# Editing a minibinder against a BadM/Rrf2 family regulator

A loop proline, its nonpolar ring lying just after an arginine and shortly before a glutamate, marked the site on this target, a BadM/Rrf2 family transcriptional regulator from Bacillota. The starting binder was a helical protein of 63 residues. All structures and binding changes described here were computed, and none was measured.

Target sequence: MRLNQATDYAFRAVLYLAQLPTGEVVEAQAIATQECIPIRFLLKILRLLTKAGIVDSYRGVGGGYALARPPVEITLLDVLVAVGGTLQINRCLVDAEFCSKQGPSHCPVHRALGSIQETLIQEFKRYNFAQLAGNLPGSRKKQPGPYGRELPHTGAK

Starting binder: SEQMYGYENYLRLKAAKTEEEARAIYDAFLAGIGAYSEEEQRKLKPQMEQIFRYFIKKIREAQ

That proline was the target's P70. From binder helix 3, Q50, I51 and Y54 gathered around it, while L44 and I51 reached the target's P137 and F55 lay against its E73. From helix 1, Y10 hydrogen-bonded to E73, K14 formed a salt bridge with it, and Y7 made a backbone hydrogen bond to P137.

## 1. M4->E and Q50->F

Engineered into the starting design, M4->E and Q50->F tightened predicted binding. The pose shifted, and E4 in helix 1 met the target's P137, where methionine had made no lasting contact. F50 kept the glutamine's contacts with the target's T22 and P70 and added A68 and R69. An aromatic ring plausibly suited the proline and nearby aliphatic atoms, though neither edit was tested alone. This mutant became the running best.

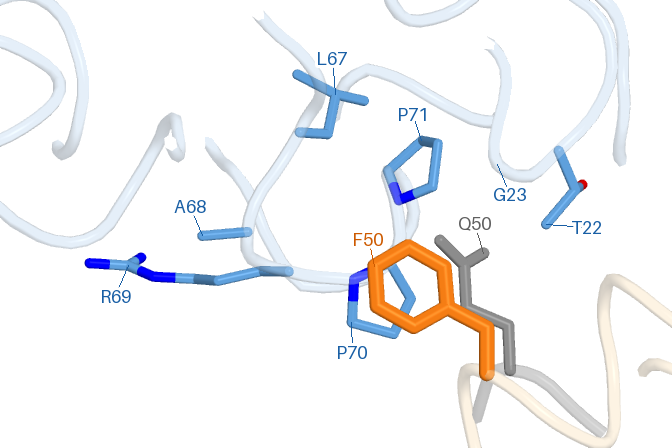
Q50->F near the target's T22, A68, R69 and P70, with the old side chain gray, the new one orange and target residues blue. Only one of the repeated predictions is pictured each time, with dashes for its possible hydrogen bonds; only those that persist from model to model count as bonds in the text.

## 2. F50->Q and F55->Y

F50->Q and F55->Y, placed in the running best, shifted predicted binding very unfavorably. The mutant could not be positioned reliably, so its contacts were unknown. The edits removed the ring beside the target's P70 and added a hydroxyl near its E73, and either could have contributed.

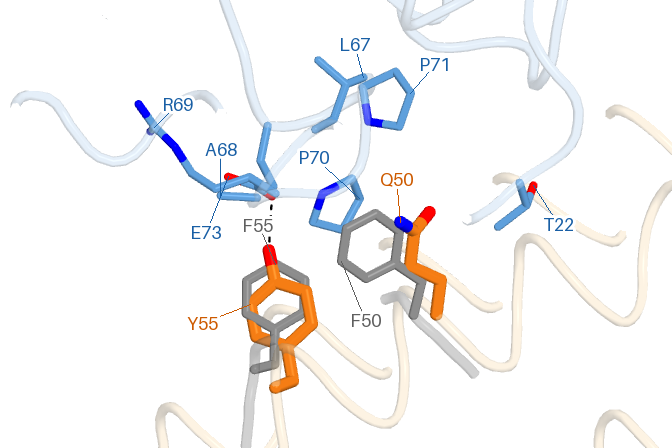
F50->Q and F55->Y with the target's T22, R69, P70 and E73.

## 3. F50->M and Y54->M

Predicted binding under F50->M and Y54->M was severely impaired. Both helix 3 rings had rested on the target's R69 and P70. The binder now took a different pose, with M50 on the target's Q117 and I121, and M54 on L77, I121, Q122 and K125. Flexible hydrophobic chains apparently could not stand in for the flat aromatic pair.

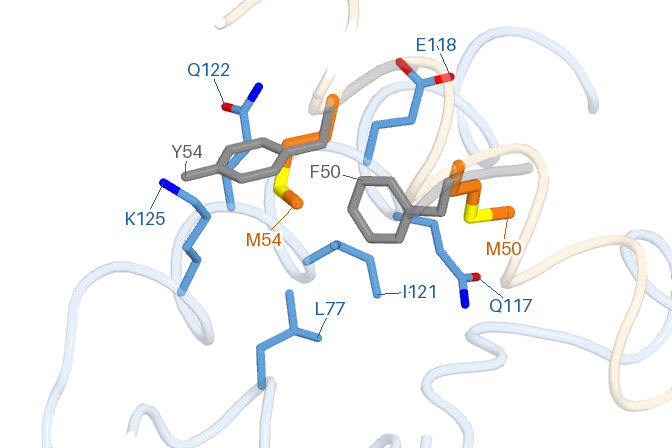
F50->M and Y54->M near the target's L77, Q117, I121, Q122 and K125, with the old binder laid onto the new pose.

## 4. Q47->K and I51->K

Introducing Q47->K and I51->K greatly loosened predicted binding, and no dependable pose emerged. In helix 3, Q47 had only grazed the target's T22, whereas I51 had sat against its P70 and V72. Placing a charge against those nonpolar residues was the likelier problem.

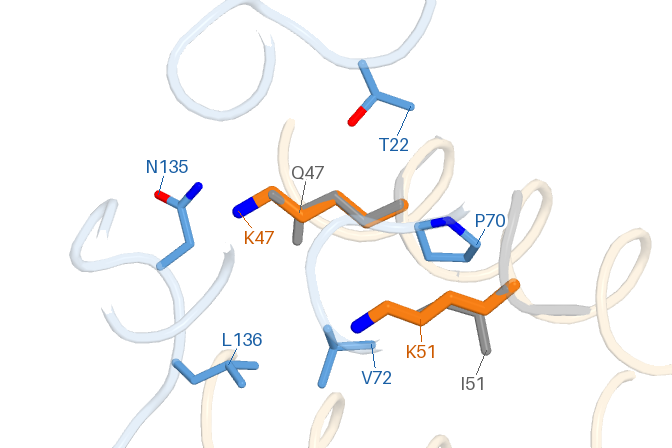
I51->K and Q47->K near the target's T22, P70 and V72, with the mutant laid onto the earlier pose.

## 5. E39->A and F52->L

E39->A and F52->L shifted predicted binding favorably. Neither helix 3 position touched the target consistently, before or after. Elsewhere, the binder's K43 gained a hydrogen bond to the target's N135, so the effect may have been indirect. Both edits were carried forward.

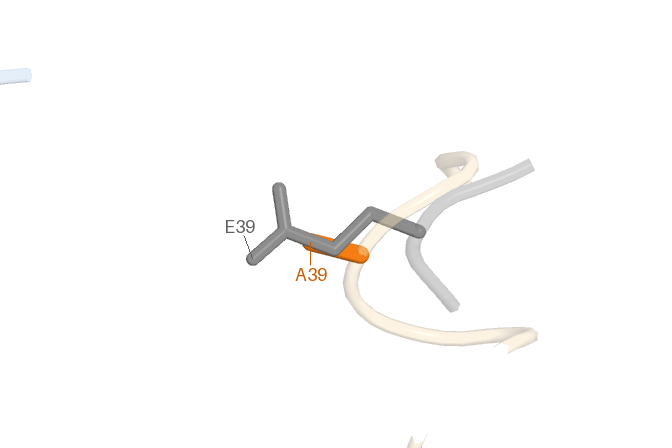
E39->A, with no target residue close enough to draw.

## 6. Q3->M and Y54->L

Modelled binding under Q3->M and Y54->L was badly impaired. In the running best, Q3 of helix 1 hydrogen-bonded to the backbone of the target's G134 and lay along N135, L136 and P137. Methionine could not reproduce that amide interaction, and leucine lacked the ring that Y54 presented to the target's R69, P70 and E73. The binder relocated, putting M3 on the target's L48, V83 and G84, and L54 on Q122 and K125.

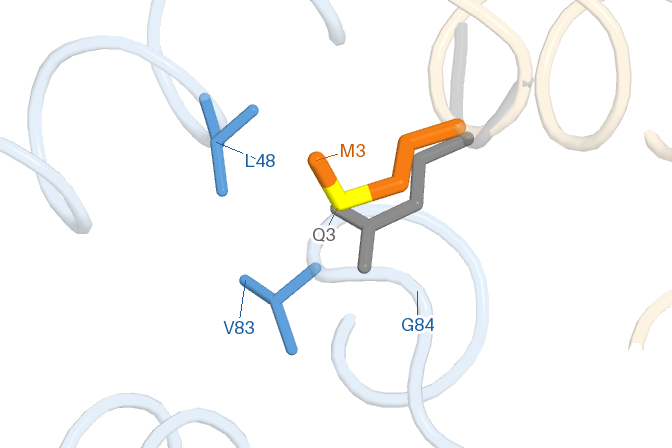
Q3->M near the target's L48, V83 and G84, with the old binder laid onto the new pose.

## 7. L13->I and R42->K

Built into the running best, L13->I and R42->K tightened predicted binding. These conservative edits, in helices 1 and 3 respectively, involved no persistent target contact in either form, so the contacts did not explain the gain. This mutant became the running best.

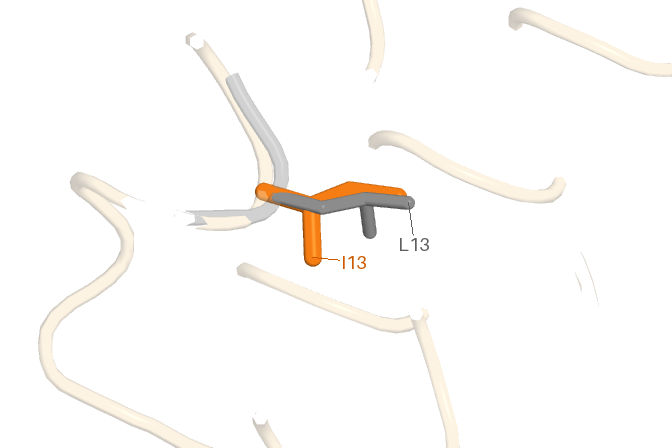
L13->I, with no target residue near enough to show.

## 8. Q47->V and F50->Y

Q47->V and F50->Y moved predicted binding sharply in the unfavorable direction. Position 47 remained marginal. Y50 hydrogen-bonded to the backbone of the target's L67 and R69 but lost the phenylalanine's packing against L67 and A68. The binder's Y7, K43 and P46 also lost contacts with the target's L136, N135 and T22, respectively. Accommodating the hydroxyl may have cost more than its hydrogen bonds returned.

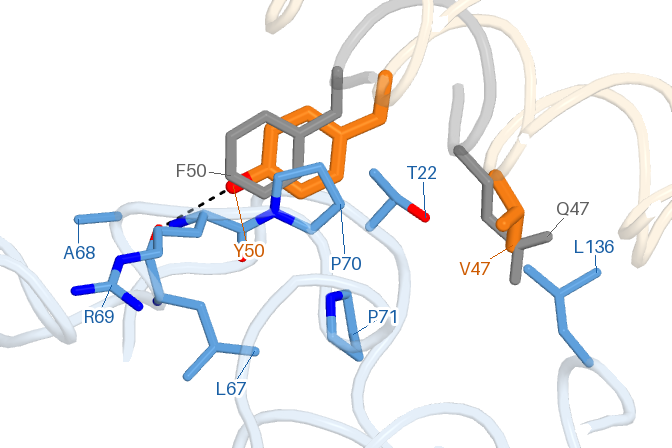
F50->Y and Q47->V with the target's T22, L67, A68, R69, P70 and L136.

## 9. Q3->L and K43->Q

Predicted binding under Q3->L and K43->Q was impaired. L3 retained contact only with the target's P137, having no polar group to offer the G134 backbone. Q43 in helix 3 gave up the hydrogen bond to the target's N135. Both losses fell on the same loop, and their shares could not be separated.

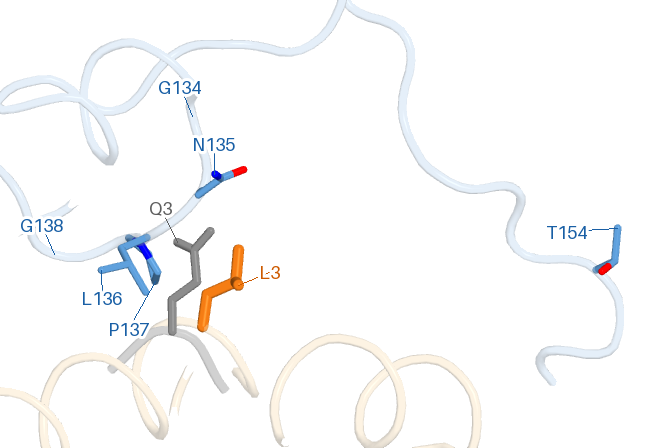
Q3->L beside the target's loop from G134 to G138.

## 10. Q3->S and E4->R

Engineered into the running best, Q3->S and E4->R loosened predicted binding. Serine touched only the target's P137 and, although polar, was probably too short to reach G134. R4 left P137, and the binder's Y7 and K43 lost their contacts with the target's L136 and N135.

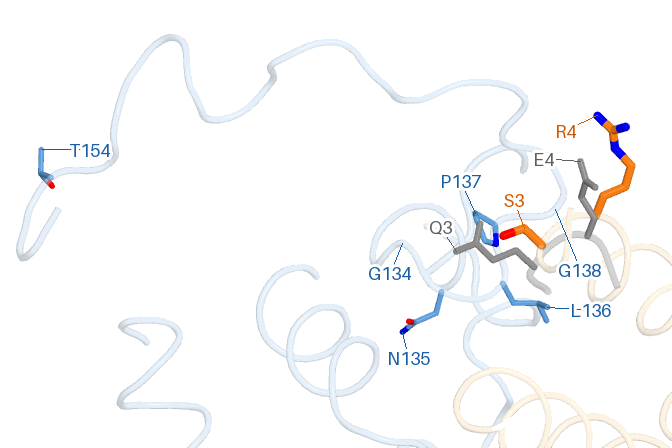
Q3->S and E4->R beside the target's G134, N135, L136 and P137.

## 11. Q3->W and Y7->L

Q3->W and Y7->L shifted computed binding very unfavorably. W3 merely brushed the target's L136, and L7 lost the tyrosine's hold on L136 and P137. The binder's E4 and K43 also disengaged from this loop. Hydrophobic bulk seemed a poor substitute for the original amide and ring on helix 1.

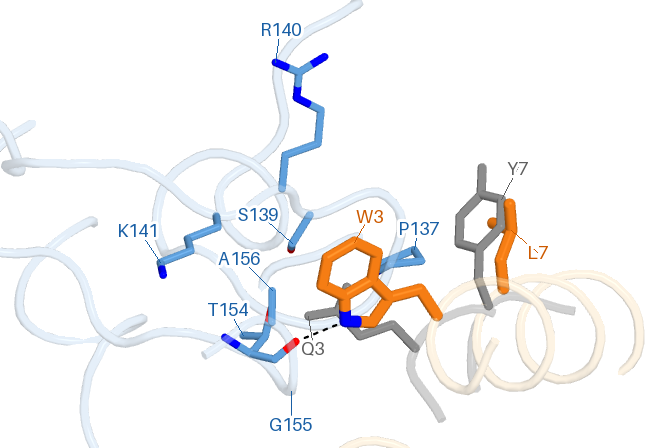
Q3->W and Y7->L with the target's P137, S139, R140 and K141.

## 12. K43->R and Q47->E

Predicted binding under K43->R and Q47->E was essentially preserved. R43 lost the hydrogen bond to the target's N135, while E47, like the glutamine, only skimmed its T22. That hydrogen bond therefore looked dispensable, at least with the positive charge retained. The running best was unchanged.

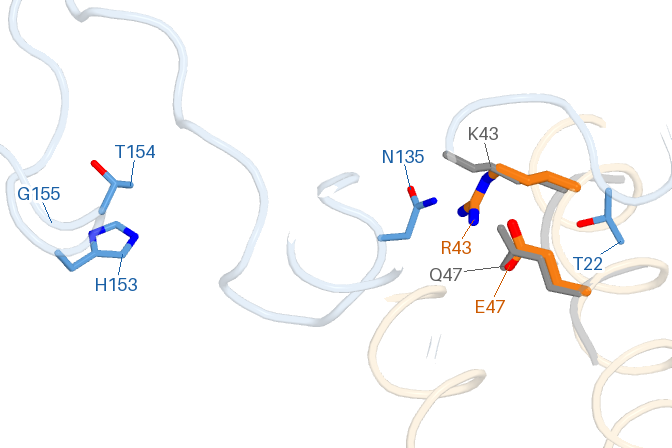
K43->R and Q47->E near the target's T22 and N135.

## 13. E4->L and F55->Y

Introducing E4->L and F55->Y loosened predicted binding. The pose shifted, and position 4 traded the target's P137 for G138 and R140. Y55 gained a hydrogen bond to the target's E73, but the binder's Y10 lost its packing there and K14 its salt bridge. The new hydroxyl may have competed for an already well-partnered carboxylate.

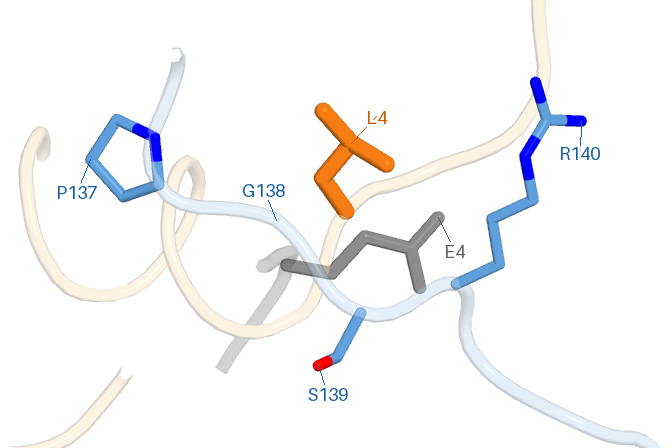
E4->L near the target's P137, G138, S139 and R140.

## 14. K43->R and F50->A

K43->R and F50->A, placed in the running best, gave a strongly unfavorable shift in predicted binding. R43 hardly reached the target's N135, and A50 kept only faint contact with T22 and P70. As the pose moved, the binder's E4 left the target's P137 and its P46 left T22. Since K43->R had been tolerated in mutant 12, losing the ring was the probable cause.

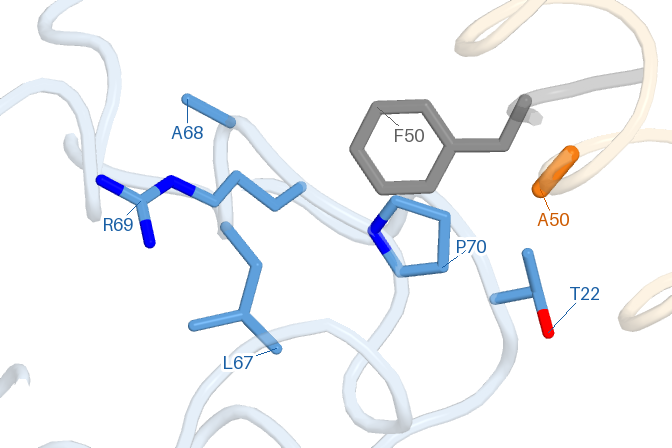
F50->A with the target's T22, L67, A68, R69 and P70.

## 15. Q3->E and K43->Q

Modelled binding under Q3->E and K43->Q was impaired. Glutamate resembles glutamine in shape but cannot donate a hydrogen bond to a backbone carbonyl, which may explain why it left the target's G134. In a shifted pose, E3 only grazed the target's G138 to K141. Q43 made no lasting contact, and the binder's E4 lost the target's P137.

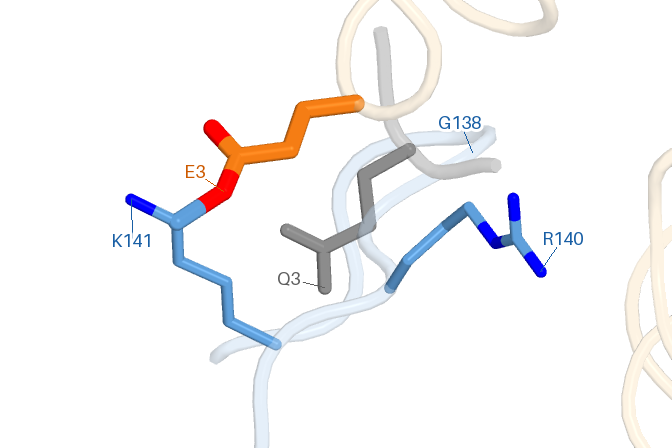
Q3->E near the target's G138, R140 and K141, with the old binder laid onto the new pose.

## 16. E2->D and K43->R

Engineered into the running best, E2->D and K43->R left predicted binding about where it was. Position 2 in helix 1 stayed clear of the target, and R43 again gave up the bond to the target's N135 at no evident cost. Neither edit was kept.

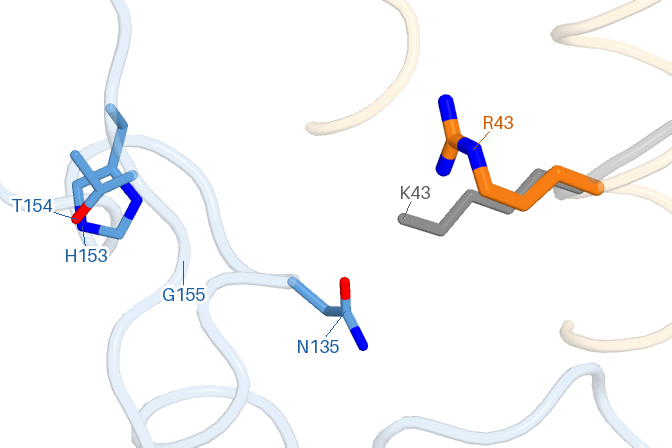
K43->R near the target's N135, H153, T154 and G155.

## 17. E40->L and F50->Q

E40->L and F50->Q shifted predicted binding steeply for the worse. In helix 3, L40 lost only a glancing contact with the target's K157. Q50 still met the target's T22 and P70 but no longer covered L67, A68 or R69. The pose moved, and the binder's Q3 lost the target's G134, N135 and P137, suggesting that the ring had helped seat both helices.

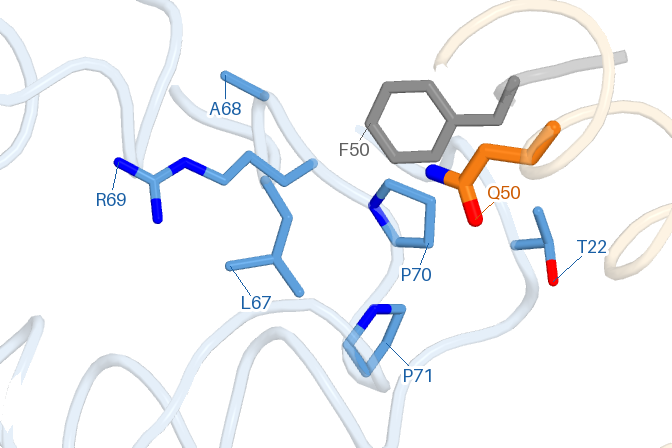
F50->Q with the target's T22, L67, A68, R69 and P70.

## The resulting design

Mutant 7 was the overall best, carrying M4->E, L13->I, E39->A, R42->K, Q50->F and F52->L. It had a confidently modelled interface and far better predicted binding than the start.

Final binder: SEQEYGYENYLRIKAAKTEEEARAIYDAFLAGIGAYSEAEQKKLKPQMEFILRYFIKKIREAQ

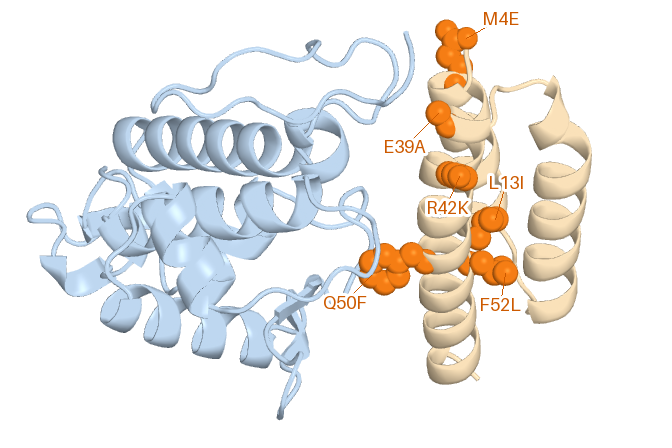
The final complex, with the target pale blue, the binder pale orange and side chains that differ from the start shown as orange spheres.

## What this target wants

Around the target's P70, the predictions favored phenylalanine at binder position 50, a nonpolar I51 and an aromatic Y54. Every mutant that replaced one of these fared far worse, although each also carried a second edit. At the target's E73, the favored arrangement was a hydrogen bond from Y10, a salt bridge from K14 and nonpolar contact from F55.

Along the target's G134 to P137 loop, the predictions favored a glutamine at binder position 3 to bond with the backbone, with E4 and Y7 against P137. Binder positions 2, 43 and 47 tolerated conservative edits. They disfavored losing the rings at 7, 50 or 54, placing a charge at 51, and adding hydroxyls at 50 or 55, where new hydrogen bonds came with the loss of existing contacts.